Scientist: The target is a response regulator transcription factor from Ignavibacteria, possibly a single domain of it: MRSLKILIADDYEPFRIELAEFLKSQEGFEVSAQVRDGLEAIALIPVLRPDIVLMDIGMPRLNGIEAARKIKEEFPHTKIVFVTVHEDVTYKAMAEMLHVDSYVCKSSLKQDLPKVLSEIKAGLLTNAD

The starting minibinder is: MSYEEYLERRRRRAERFRPVQERINRAFLAALRLVERGEVSEEAVYEFFAGQLHEILRLQRAA

In silico complex, binder last:
């Protein structure tokens, strides 16, 4: 399988750059774009056709919860992974209600994100269902 | 600012609103029980709590 395309949505540019650099060390993934909010993410999905959106919750204009609802409604095959500092039950439960594919805390990102991405990649490779 | 300093600042801003977040969390869990009993729809719960989260996230960013 060719590299899976990742769109990063986070309003803090230094983090987006660092995350994109970290992802270069992860085989099978490439970052196709970086955006600063949920509106930009939604606008680019039909153009770039990312396999995975890595998305913060606390973004301006359209936050990650609001964006995830619109993305799942309009692009149901696009995988969404929240990458965020927010750990309260309300965020996690709303992510589950919206069928967000995974939830990663920024504080443990380097430990957790590679596993989440590997699981998504494996699911896509075997997804005849 | 370093990534660790950024994360710590974000955590401190969120903690300034901890009592509000805890009320939202409790109300949300209660609302989910009403959904389980068929007394409210998931859509109504989403709409209300998406609005609550929008405001607390906005306040946290402004702090």
């Amino acid at each position: 399988m060719r590299s899976l395309k990742i769109l990063i949505a986070d309003d803090y540019e230094p983090f987006r750059i660092e995350l994109a650099e970290f992802l270069k060390s992860q085989e099978g993934f490439e970052v196709s774009a970086q955006v600063r909010d949920g509106l930009e993410a939604i606008a680019l999905i039909p153009v770039l056709r990312p396999d995975i959106v890595l998305m913060d919750i606390g973004m301006p204009r359209l936050n990650g919860i609001e964006a995830a609802r619109k993305i799942k409604e309009e692009f149901p095959h696009t995988k969404i992974v929240f990458v965020t500092v927010h750990e309260d039950v309300t965020y996690k439960a709303m992510a589950e209600m919206l069928h967000v594919d995974s939830y990663v805390c920024k504080s443990s990102l380097k430990q957790d994100l590679p596993k989440v991405l590997s699981e998504i990649k494996a699911g896509l490779l075997t997804n005849a269902d | 600012m370093s990534y660790e300093e950024y994360l710590e600042r974000r955590r401190r801003r969120a903690e300034r609103f901890r009592p509000v977040q805890e009320r939202i969390n409790r109300a949300f869990l209660a609302a989910l029980r009403l959904v389980e009993r068929g007394e409210v729809s998931e859509e109504a719960v989403y709409e209300f709590f998406a609005g609550q989260l929008h405001e607390i996230l906005r306040l946290q960013r402004a702090a």

Colleague: All structures and binding outcomes here are computed predictions, not measurements.

Scientist: The first mutant combines R10E in the binder's helix 1 with Y46F in helix 2. How does it fare?

Colleague: It ranks better and becomes the template, the design that further edits build on. E10 keeps the contact with target V85 and gives up a salt bridge to target D56, but it also removes a positive charge from beside target K106. F46 still lies against target I65, R69, M94 and L98, and adds M97. Less repulsion may help, as may dropping a hydroxyl in a mostly nonpolar patch, but the two edits cannot be credited separately.

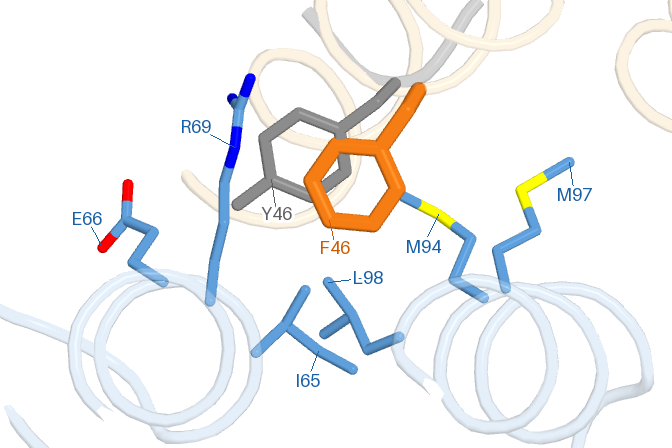
Y46F is shown with the old side chain in gray, the new one in orange, and target I65, E66, R69, M94, M97 and L98 in blue. Each close-up shows one of several predicted models, with close polar atoms joined by dashes; the text goes by what most predictions agree on, which may be fewer bonds.

Scientist: What does Y3N do, near the start of helix 1?

Colleague: The ranking is about the same, so the template keeps Y3. The tyrosine rests on target F15 and hydrogen bonds to the backbone of target K106. Asparagine touches target E18 instead, and binder M1 regains a contact with target Y12. Either the new contacts compensate or this end of the helix contributes little.

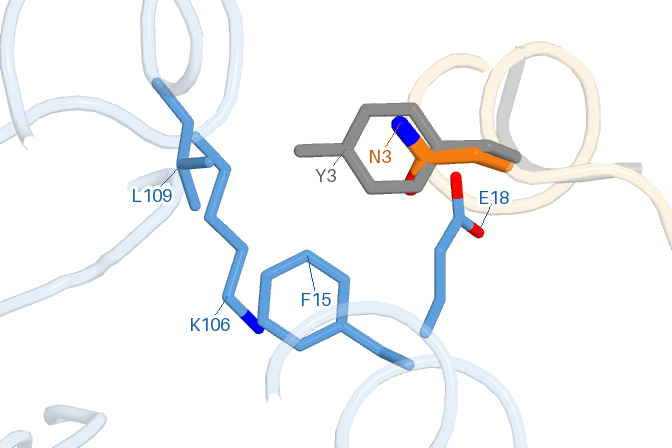
Y3N is shown with target F15, E18, K106 and L109.

Scientist: And E47D with I56L, both in helix 2?

Colleague: Predicted binding is essentially unchanged, and neither edit is kept. Aspartate is shorter than glutamate but still forms the salt bridge to target R69. Binder position 56 only grazes target Y91 with either side chain. Binder L53 loses its contact with target M94, at no evident net cost.

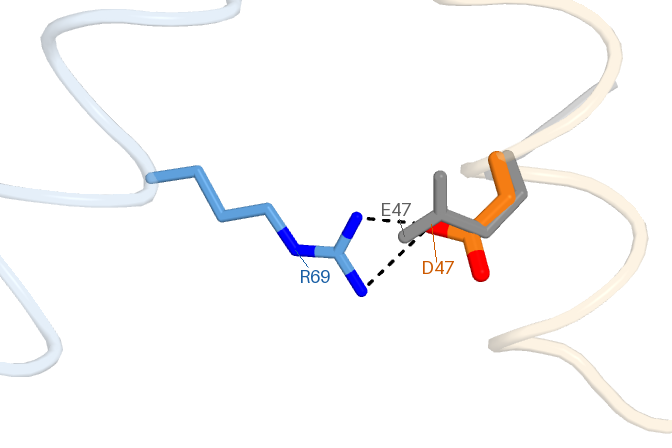
E47D is shown beside target R69.

Scientist: How about L57A, toward the end of helix 2?

Colleague: It is predicted to diminish binding greatly, so the leucine stays. Binder L57 nestles among target N63, H86 and Y91, whereas alanine merely brushes target G58. Binder H54 also moves its hydrogen bond from target E66 to N63, and binder E43 loses its salt bridge to target R69. A methyl group probably leaves this site underfilled, with effects that spread along the helix.

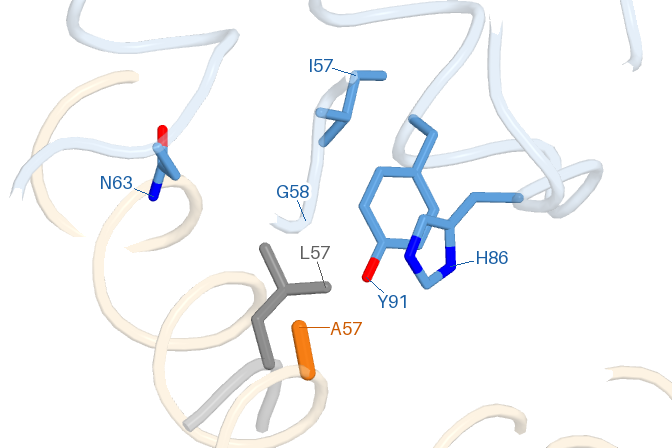
L57A is shown among target I57, G58, N63, H86 and Y91.

Scientist: What happens with I24S in helix 1 and F46V in helix 2?

Colleague: That mutant ranks far worse and is dropped. Valine retains target M94, M97 and L98 but no longer reaches I65 and R69, while serine loses the isoleucine's faint contact with target T90. Next door, binder N25 stops packing against target D88 and V89. Losing the ring's reach is a plausible cause, though serine also favors helices less than isoleucine does, and either edit could contribute.

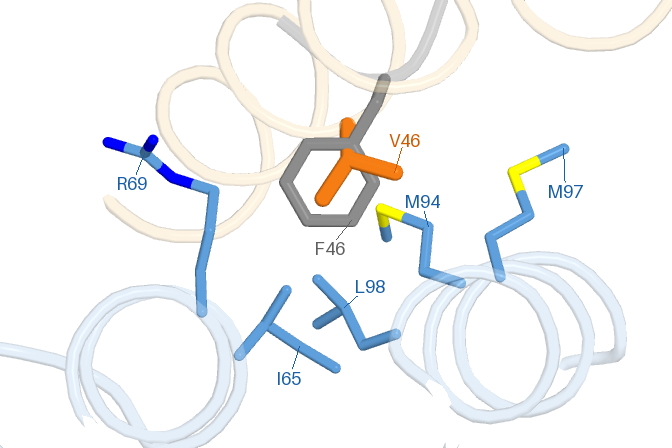
F46V is shown with target I65, R69, M94, M97 and L98.

Scientist: What about F17L in helix 1 together with H54S in helix 2?

Colleague: The calculation has no real preference, and the template stands. Neither residue at binder position 17 makes a lasting contact with the target. H54 hydrogen bonds to target E66, while the shorter serine only skims target N63 and E66, which suggests that this bond is dispensable.

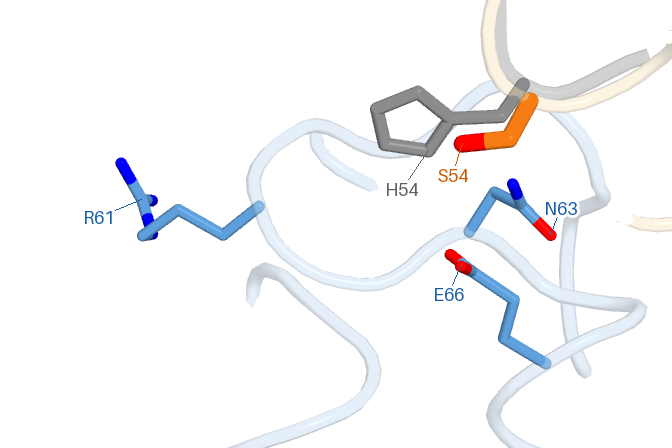
H54S is shown near target R61, N63 and E66.

Scientist: How does A14I, in helix 1, compare?

Colleague: It is predicted to boost binding, and it joins R10E and Y46F in the template. Alanine has no consistent target contact, but isoleucine reaches target V85 and H86. On the other helix, binder H54 gains packing against target E66 and binder L57 against target I57, although binder N25 loses some against target D88. As the only edit, A14I earns the credit, probably because its larger nonpolar side chain covers surface that alanine leaves open.

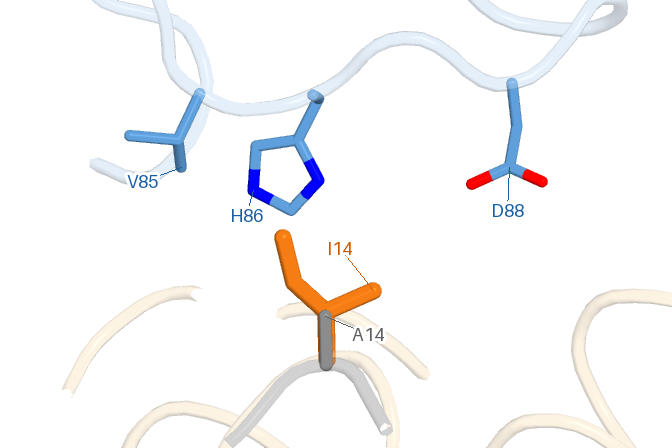
A14I is shown with target V85, H86 and D88.

Scientist: On that template, what comes of Y6L and N25H, both in helix 1?

Colleague: The pair is strongly disfavored by the calculation and is discarded. L6 still touches target Y12 but lacks the tyrosine's hydrogen bond to target K106. H25 keeps the contacts with target V89 and T90 but loses the asparagine's hydrogen bond to D88. The salt bridge from binder R18 to target D88 disappears too, as does the contact of binder L29 with target V89. Lost polar interactions at either site could explain the drop.

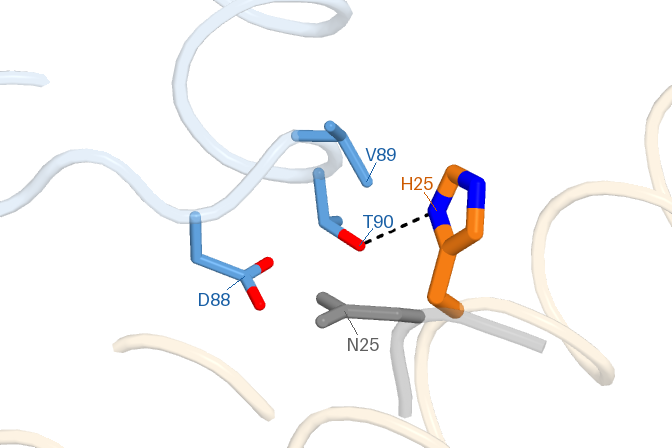
N25H is shown with target D88, V89 and T90.

Scientist: And L57V with Q60N, in helix 2?

Colleague: This mutant ranks far worse, so neither edit carries forward. Valine touches target G58 in place of the leucine's partners, target I57, N63, H86 and Y91. Binder Q60 is only marginally in contact with target H86 and Y91, and N60 with H86 alone. Given the L57A result, the shortened side chain at 57 is the likelier cause: being nonpolar seems insufficient without leucine's reach.

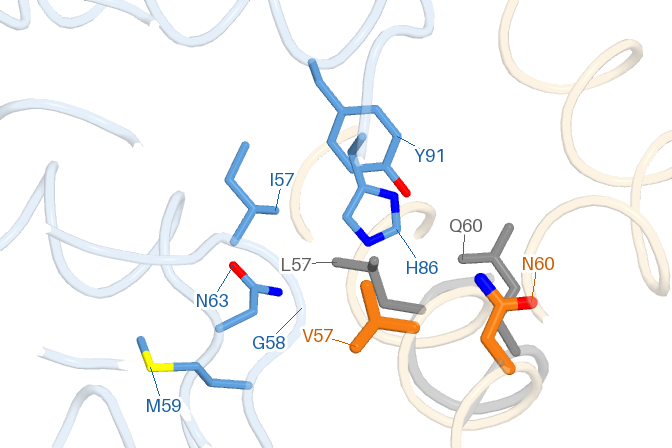
L57V and Q60N are shown with target I57, G58, M59, N63, H86 and Y91.

Scientist: What if Y3N and E47D are combined, one on each helix?

Colleague: They rank about level with the template, which stays as it is. N3 trades the tyrosine's contacts with target F15 and K106 for packing and a hydrogen bond with target E18. D47 preserves the salt bridge to target R69. This agrees with the earlier mutants carrying these edits.

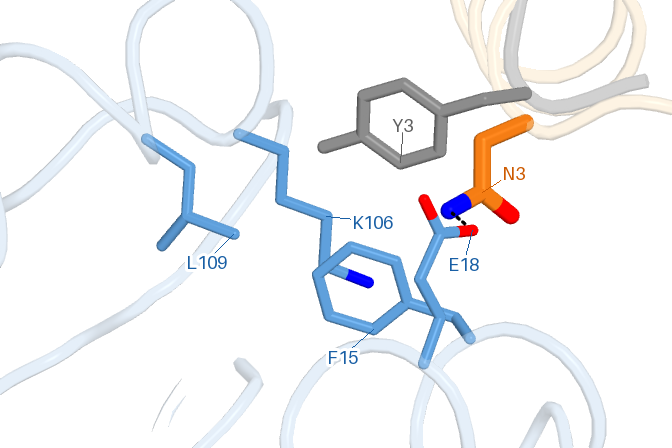
Y3N is shown alongside target F15, E18, K106 and L109.

Scientist: How does H54S do when paired with R58K, a turn further along helix 2?

Colleague: There is no clear change in predicted binding, and neither is adopted. Serine gives up both the hydrogen bond and the packing that H54 makes with target E66, again without an apparent penalty. Binder position 58 stays positively charged and has no regular target partner as either arginine or lysine.

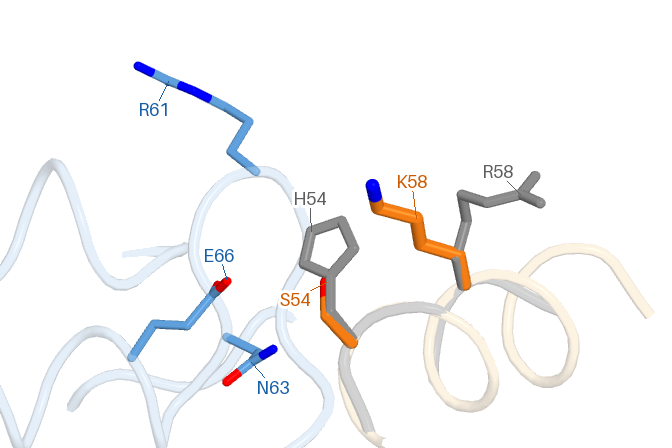
H54S and R58K are shown with target R61, N63 and E66.

Scientist: What does L57R do in helix 2?

Colleague: It is predicted to diminish binding, and the template keeps L57. Arginine touches target G58 and H86 but misses I57, N63 and Y91. Binder L53 also loses target M94, and binder H54 shifts from target E66 to N63. Arginine has ample length, so together with alanine and valine it suggests that the site needs leucine's combination of size, shape and nonpolar character.

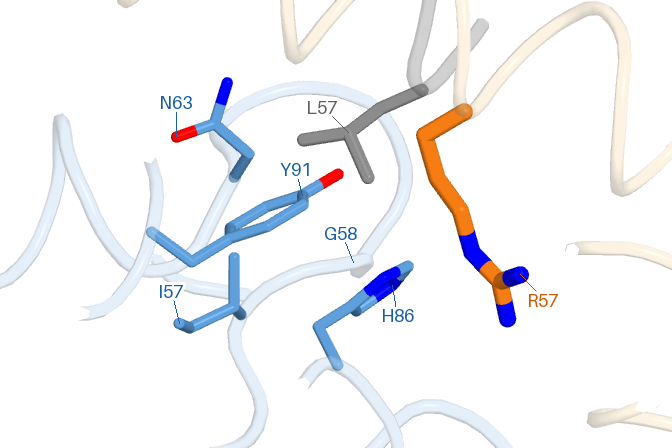
L57R is shown among target I57, G58, N63, H86 and Y91.

Scientist: What about Y3Q in helix 1 with A50W in helix 2?

Colleague: The calculation disfavors this mutant, so it is set aside. Glutamine makes only glancing contact with target F15, E18 and K106, losing the tyrosine's packing and hydrogen bond. Binder A50 lightly touches target M94, whereas tryptophan lies against target E66. Since position 3 tolerates asparagine, the bulky tryptophan is the more natural suspect, but the contacts show no clear reason for a penalty and the edits are not separated.

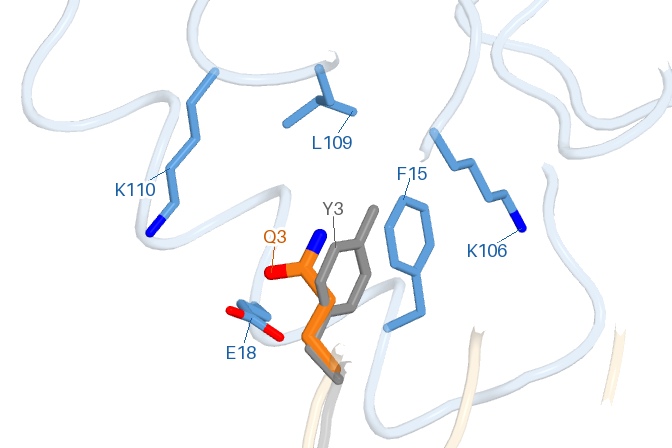
Y3Q is shown with target F15, E18, K106, L109 and K110.

Scientist: How does N25L fare by itself in helix 1?

Colleague: It ranks worse, and N25 remains. Asparagine hydrogen bonds to target D88 and T90, while leucine can only lean on target V89 and T90. Binder R18 loses its salt bridge to target D88 and binder L29 its contact with target V89, and a new hydrogen bond from binder Q21 to D88 does not make up the difference. The mutant with H25 shares several of these losses, so the small amide probably supports a polar network around target D88.

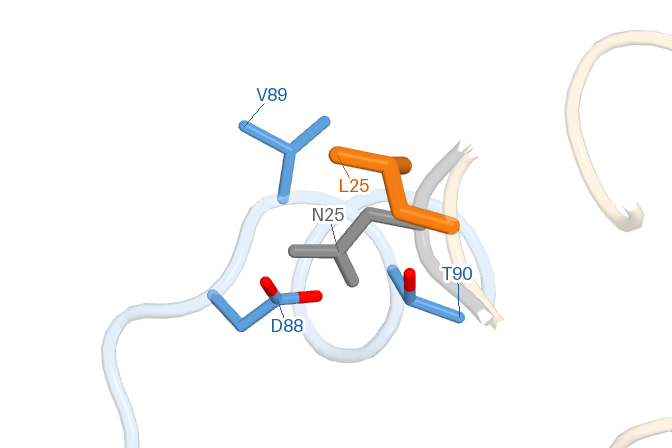
N25L is shown beside target D88, V89 and T90.

Scientist: And L29V, one turn along the same helix?

Colleague: Its rank hardly moves, so the template is unchanged. Leucine reaches target V89, while the shorter valine has no persistent target contact. That contact therefore looks expendable, and its loss alone is unlikely to explain the results at binder position 25.

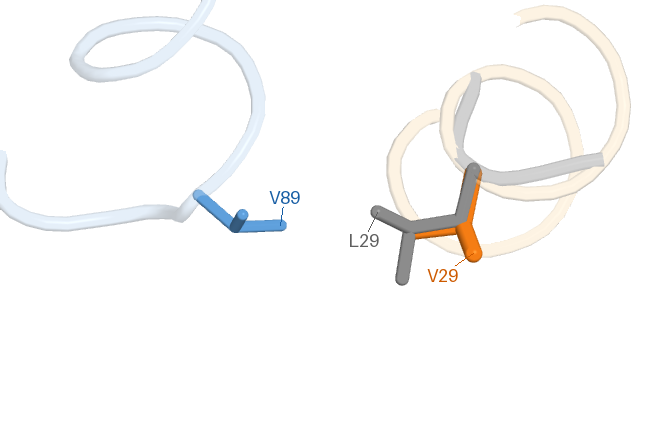
L29V is shown with target V89.

Scientist: What is the outcome for Y3H in helix 1 with E47D in helix 2?

Colleague: It is roughly a tie, and neither edit is taken up. The histidine ring stays against target F15 but lacks the hydrogen bond to the backbone of target K106. D47 once more pairs with target R69. The backbone bond appears optional, and either acidic side chain seems to serve at 47.

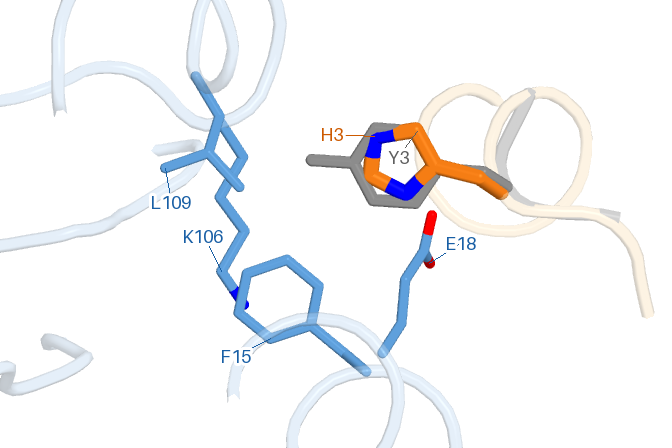
Y3H is shown with target F15, E18, K106 and L109.

Scientist: What about R61Q, at the end of the binder's helix 2?

Colleague: Predicted binding stays about the same, and the arginine is retained. It forms a salt bridge with target D11, hydrogen bonds to the backbone of target G58 and rests on target P60. Glutamine loses D11 and P60 but bonds to the backbones of both target G58 and M59. A neutral hydrogen bond donor may thus compensate for the missing charge pair.

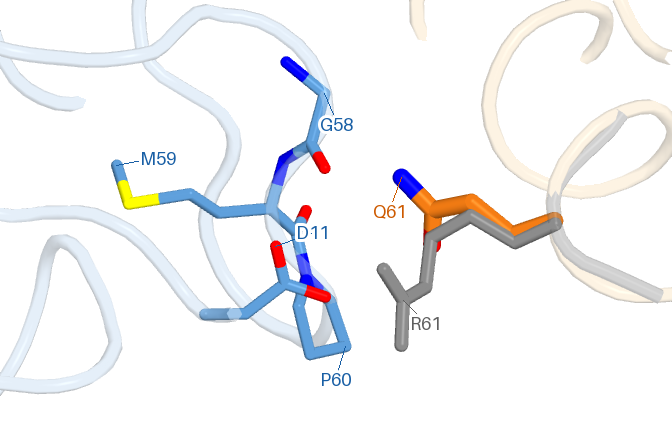
R61Q is shown with target D11, G58, M59 and P60.

Scientist: How do F46I and A50W fare together, on adjacent turns of helix 2?

Colleague: They are predicted to diminish binding and are not kept. Like valine, isoleucine holds target M94, M97 and L98 but loses I65 and R69. W50 now covers target I65, E66 and R69 in place of alanine's light contact with M94, while binder F49 also loses target M94. Covering the vacated surface from another position apparently does not replace the F46 ring, though the share of each edit is unknown.

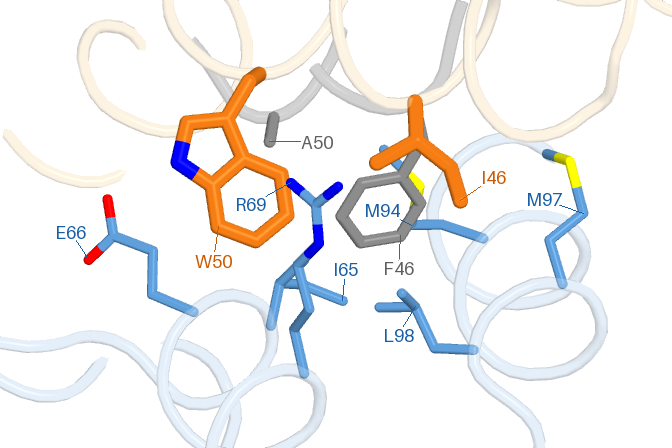
F46I and A50W are shown with target I65, E66, R69, M94, M97 and L98.

Scientist: Which design is best overall?

Colleague: The template carrying R10E, A14I and Y46F. It ranks far better than the start, and its interface is predicted with confidence. Its sequence is: MSYEEYLERERRRIERFRPVQERINRAFLAALRLVERGEVSEEAVFEFFAGQLHEILRLQRAA

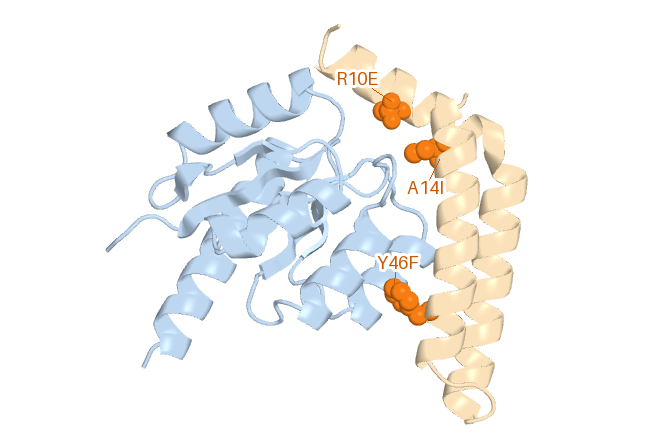
The final complex is shown with the target in pale blue, the binder in pale orange, and the side chains changed by R10E, A14I and Y46F as orange spheres.

Scientist: So what does this target want from a binder?

Colleague: The predictions favor well-fitted nonpolar side chains alongside a polar network. Single edits give the clearest evidence: leucine at 57 against target I57, N63, H86 and Y91, isoleucine at 14 over target V85 and H86, and asparagine at 25 bonding to target D88 and T90. Paired edits suggest phenylalanine at 46, spanning target I65 and R69 and the patch around M94, with glutamate at 10 near target K106. Binder F28, F49 and L53 also line that patch, and binder R18 pairs with target D88, but none of these is varied.

Binder positions 3, 29, 47, 54 and 61 look more forgiving, although only acidic residues are tried at 47. The predictions argue against shortening or charging position 57 and against replacing the amide at 25. Less certainly, because those edits come in pairs, they also disfavor smaller branched residues at 46 and tryptophan at 50.